The binder covers a patch of a bacterial phosphotyrosine protein phosphatase I domain-containing protein made of two helical stretches and nearby loops. One stretch offers glutamates, an isoleucine and an adjoining tyrosine, the other a proline, a histidine and two arginines. Beside them runs a loop carrying valine, glycine, arginine and aspartate.

The target sequence: MMILFVCQSNVGRSQVAHGFFQSMSKHESMTAGTEVEQIMAEYPAPTRMVKDDPRHRNSIPYMKGQGIDISENLRDQLTQEMVVEVDRVIVMADRETWPDYLRSADNVTAWDMTDPVGRDAEFAGQIFDEIKSRVEKLVAEIG

The starting minibinder, 86 residues long: MKKKKEIDMDDFILDFYKRMKEEIEENKIKYNPSHVSWWVEELATRLEELEKETDNEEEFEEKMYELAEEILEEFIEQQIKKKKKQ

All structures and binding outcomes here come from a computational prediction, and none has been measured. Each trial alters the parent, meaning the best design so far.

The first trial pairs S37→L with Q79→S. S37, in the binder's second helix, rests against target V117, while Q79, in the third, only grazes target Y43. The pair is predicted to be severely damaging, and no reliable bound arrangement emerges. Leucine may be too bulky beside V117, though the two effects cannot be separated.

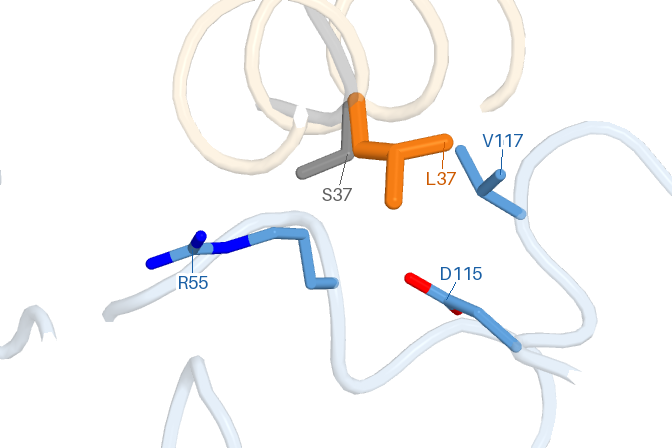
S37→L overlaid on the parent's pose, with the old side chain gray, the new one orange, and target R55, D115 and V117 blue. Here and below, any dashes link polar atoms that lie close in one sampled model; the text follows the consensus of the predictions, so the two can differ.

Next come W38→F and T45→K. W38 lies across target Y43, P54 and R55, and T45 just brushes target P54 and R57. Together they are predicted to be highly damaging. The binder can no longer be placed with confidence; a smaller ring, a positive charge near R57, or both could be responsible.

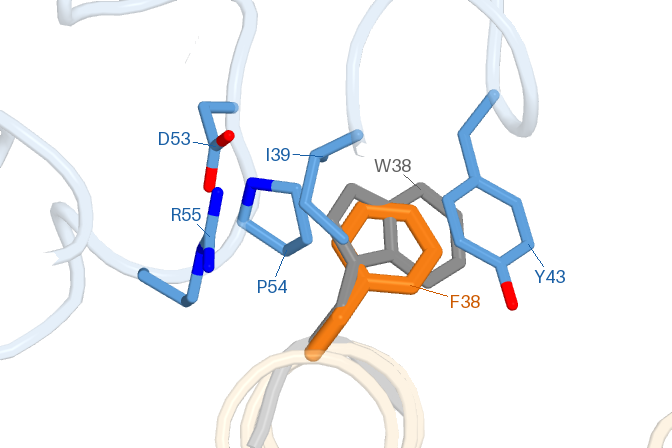
W38→F overlaid on the parent's pose, near target Y43, P54 and R55.

I13→L changes a first-helix residue that sits against target G118. The substitution is predicted to be damaging. Leucine still meets G118, so the contacts offer little explanation; perhaps isoleucine's branching better fits the exposed glycine backbone.

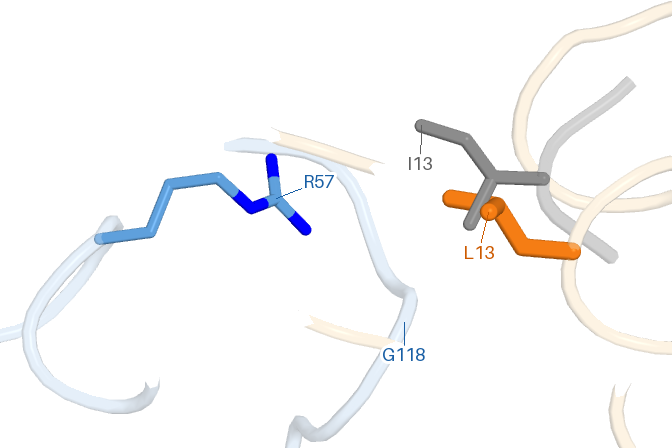
I13→L with target R57 and G118.

S34→F replaces a serine that hydrogen-bonds to target E35 and lies against target I39. The prediction is that this is severely damaging, with no dependable pose. Phenylalanine cannot make the hydroxyl's bond, and its ring probably lacks room.

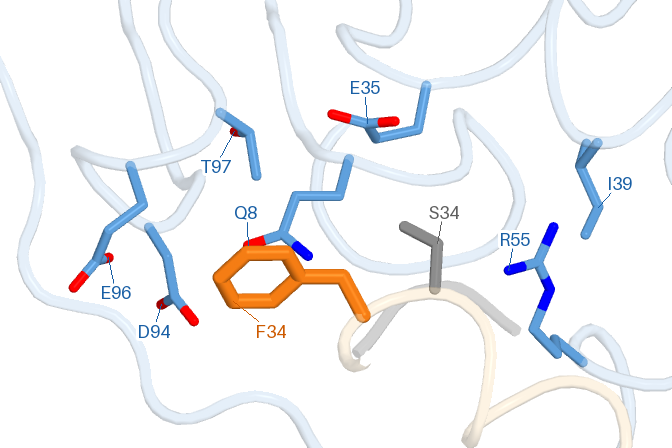
S34→F among target residues including E35, I39 and R55.

I13→L returns alongside E42→R, at binder positions touching target G118 and P54 respectively. This combination is predicted to be strongly damaging. Leucine keeps G118, but arginine hardly reaches P54. Binder H35 switches its hydrogen bond from target Y43 to target E42, and binder V40 leaves target V117. Since I13→L alone costs less, the arginine probably adds harm, plausibly by bringing positive charge toward the target's arginines.

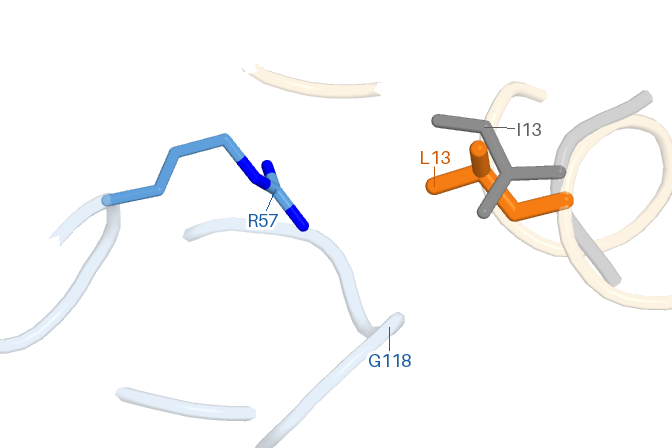
I13→L in the double variant, with target R57 and G118.

The next trial combines H35→I and T45→L. H35 touches target I39, E42 and Y43, hydrogen-bonding to the tyrosine, whereas T45 only skims target P54 and R57. The pair is predicted to be advantageous and is carried forward. I35 lies against target E42 and Y43 without the hydrogen bond, and L45 settles onto target P54, H56 and R57. Both plausibly bury more nonpolar surface, but this trial cannot divide the credit.

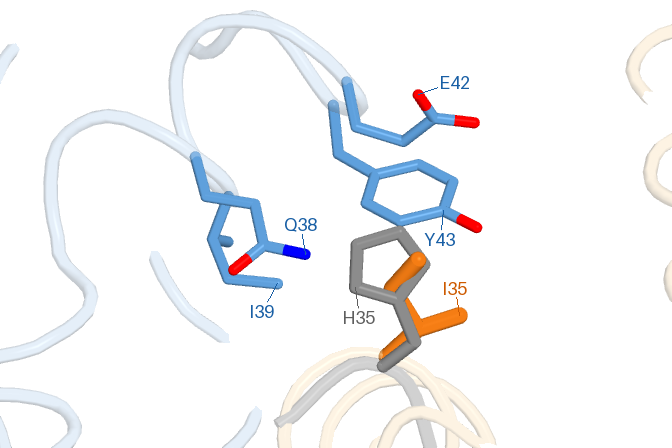
H35→I with target Q38, I39, E42 and Y43.

In this new parent, L45→V shortens the side chain spanning target P54, H56 and R57. It is predicted to be damaging. Valine retains P54 and R57 but misses H56, suggesting that leucine's reach matters. The original threonine, about valine's size, also falls short of that histidine.

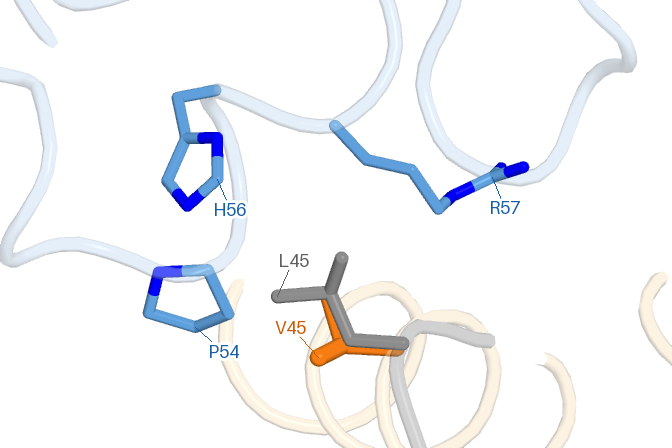
L45→V with target P54, H56 and R57.

W38→V removes the indole that now rests on target Y43 and P54. The exchange is predicted to be very damaging. Valine touches both, plus target I39 and R55, but binder W39 loses its hydrogen bond to Y43. The interface seems to rearrange around a side chain too small to fill the tryptophan's space.

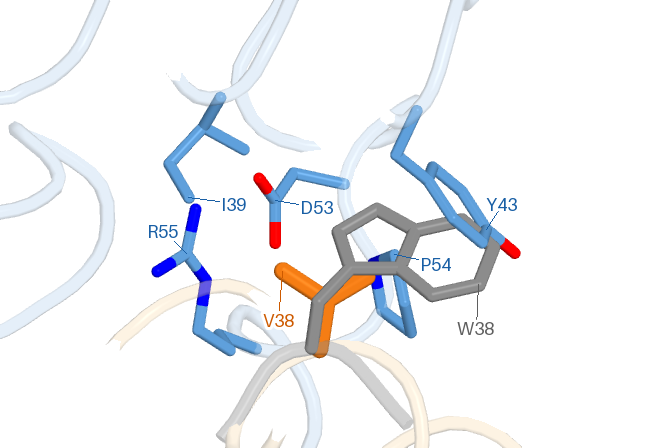
W38→V with target I39, Y43, P54 and R55.

D10→S alters a first-helix aspartate. In the parent it forms a salt bridge with target R119 and a hydrogen bond to the backbone of target D120, while lying close to D120's negative charge. The substitution is predicted to be advantageous and joins the parent. Serine stays against D120 without either bond, and binder L14 gains contact with target G118. Relief of charge repulsion likely outweighs the lost bonds.

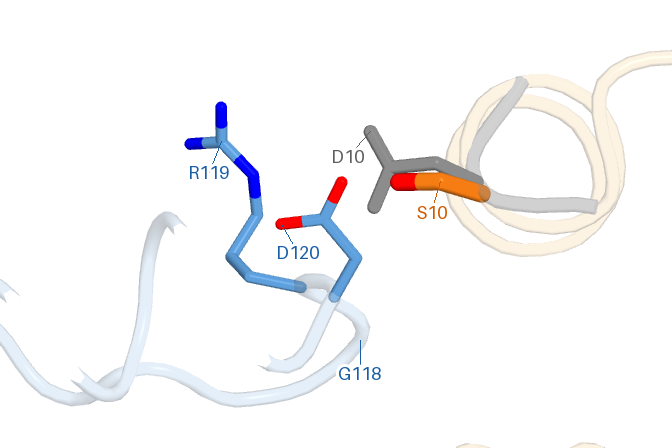
D10→S with target G118, R119 and D120.

I13→L is then paired with W38→Y; the isoleucine touches target G118, and the tryptophan target Y43 and P54. The result is predicted to be damaging. Leucine keeps G118, although binder L14 loses it, and tyrosine adds target I39, D53 and R55 to the tryptophan's partners. Because I13→L is unfavorable alone in an earlier parent, the tyrosine's own effect is uncertain.

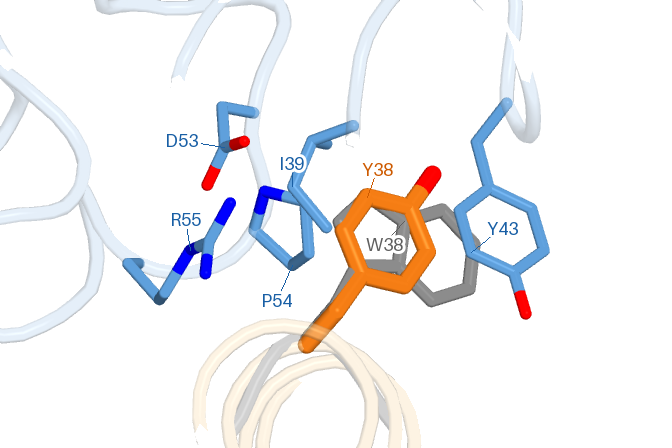
W38→Y with target I39, Y43, D53, P54 and R55.

S37→D replaces a serine that, in this parent, hydrogen-bonds to target R55 as well as touching target V117. It is predicted to be damaging. Aspartate keeps V117 but loses the R55 bond and lies near target D115, while binder S34 loses its backbone bond to R55. Repulsion from D115 is a likely cause, and, as with leucine, extra bulk may matter.

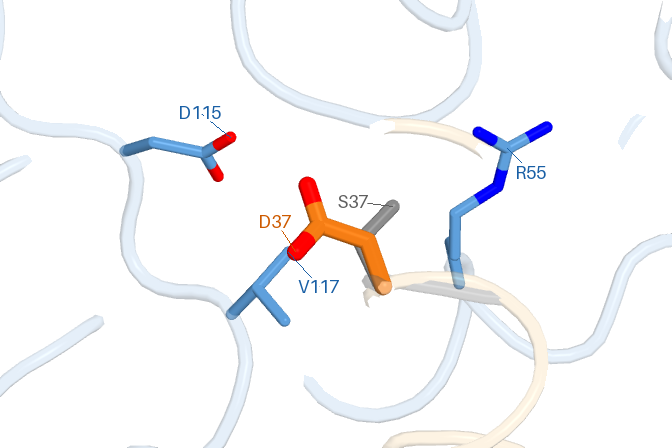
S37→D with target R55, D115 and V117.

I13→F puts an aromatic ring where isoleucine meets target G118. This is predicted to be severely damaging. Phenylalanine finds no lasting contact, binder L14 comes away from target G118 and R119, and binder Y17 leaves target V117. The ring apparently disturbs how the first helix sits on the loop.

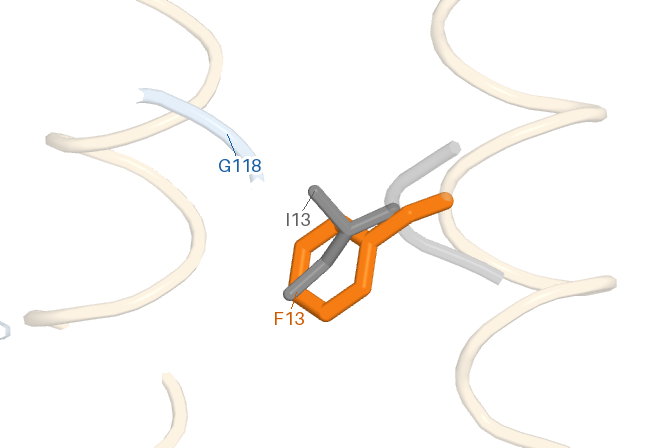
I13→F with target G118.

W39→F changes a tryptophan that both leans on target Y43 and hydrogen-bonds to it. The substitution is predicted to be highly damaging. Phenylalanine preserves the packing but has no NH to donate, and binder K82 loses its salt bridge to target E42. The indole's hydrogen bond, and perhaps its size, seem to steady this side of the interface.

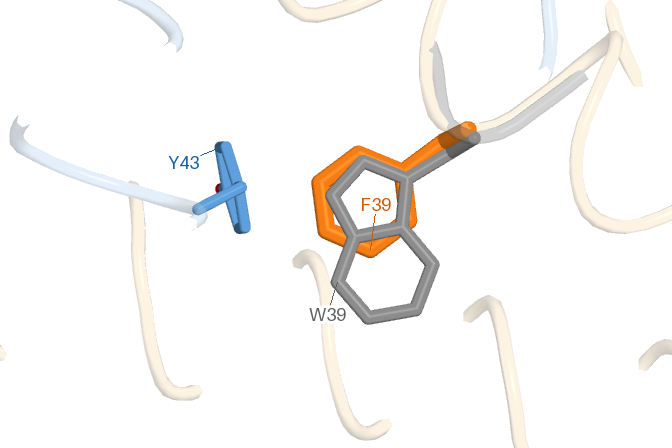
W39→F with target Y43.

Q78→E concerns a third-helix glutamine that also touches and hydrogen-bonds to target Y43. It is predicted to be tolerated, with essentially no change, so the parent keeps glutamine. Glutamate maintains both interactions, which may explain why its closeness to the like-charged target E42 has little net effect.

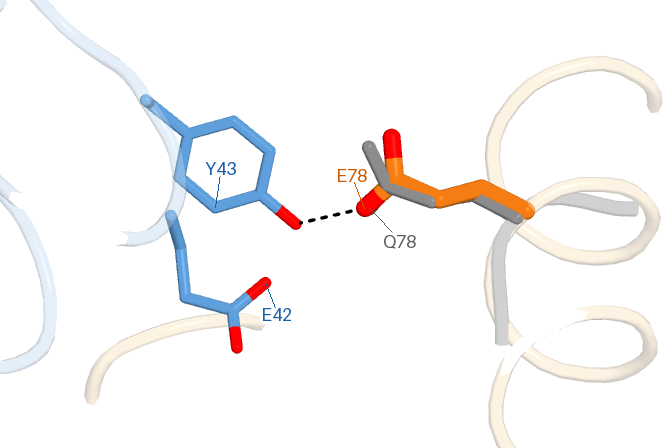
Q78→E with target E42 and Y43.

Another trial joins S37→D to Q78→H, changing the serine at target R55 and V117 and the glutamine at target Y43. The two are predicted to be strongly damaging. Aspartate again sits near target D115, while histidine leaves Y43 and hydrogen-bonds to target E42. The result is worse than S37→D alone, suggesting an added cost from giving up the Y43 interactions that glutamine and glutamate both supply.

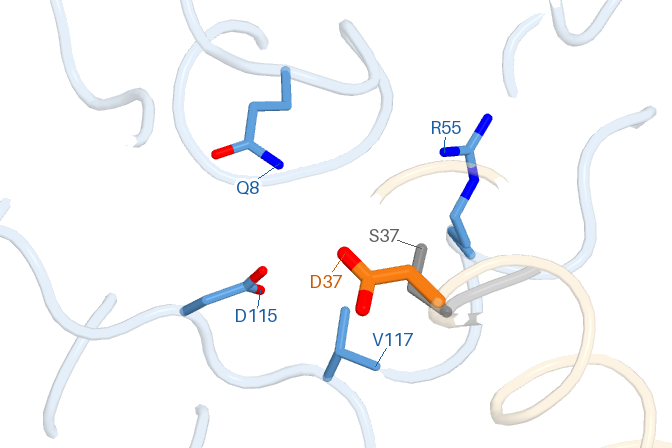
S37→D in the double variant, with target Q8, R55, D115 and V117.

N32→L comes with E42→A. N32, in a binder loop, hydrogen-bonds to target Q38, and binder E42 lies against target P54. The pair is predicted to be severely damaging, leaving no trustworthy placement of the binder. Leucine lacks the amide for that bond and alanine may be too short for P54, but either loss could dominate.

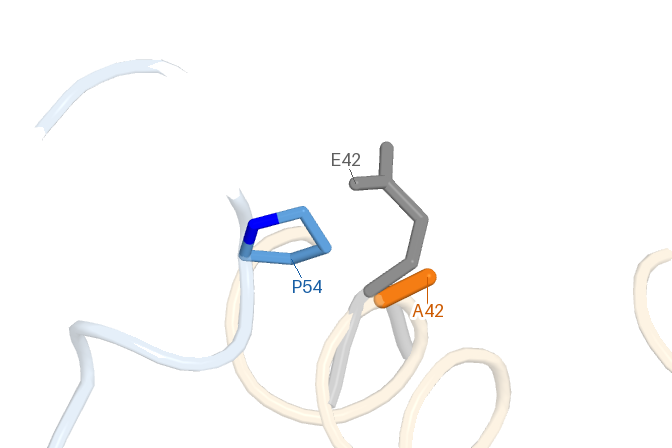
Binder E42→A overlaid on the parent's pose, with target P54.

The best design overall carries D10→S, H35→I and T45→L. Its interface is modelled with confidence, and it is predicted to be far better than the start.

Its sequence: MKKKKEIDMSDFILDFYKRMKEEIEENKIKYNPSIVSWWVEELALRLEELEKETDNEEEFEEKMYELAEEILEEFIEQQIKKKKKQ

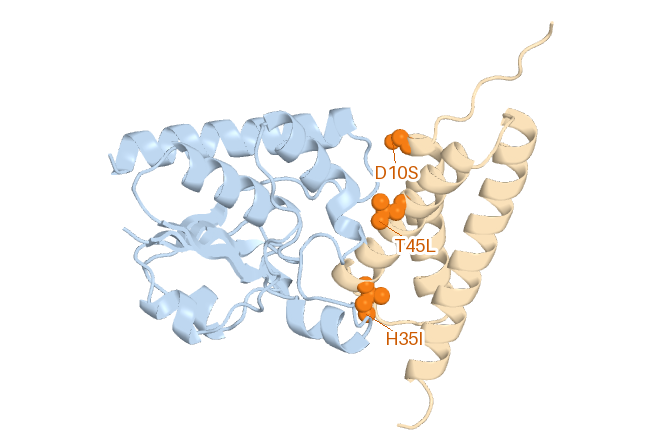
The final complex, with the target pale blue, the binder pale orange, and side chains that differ from the start as orange spheres.

The predictions favor a binder whose second helix covers target Y43 and P54 with large, mostly nonpolar side chains: tryptophan at 38, a hydrogen-bonding tryptophan at 39, and isoleucine at 35 together with a leucine at 45 long enough to reach target H56. Binder positions 34 and 37 do best as small serines, bonding to target E35 and R55, and position 78 accepts glutamine or glutamate as a partner for Y43. Binder E41 and E48 form salt bridges with target R57, although neither is tested by substitution.

Along the target loop from V117 to D120, the predictions favor isoleucine at binder position 13 and a small, neutral residue at 10. They argue against bulk at 13, 34 and probably 37, acidic groups beside target D115 or D120, and probably positive charges near the target's arginines. Binder N32 and E42, altered only in paired substitutions, are safest kept as they are.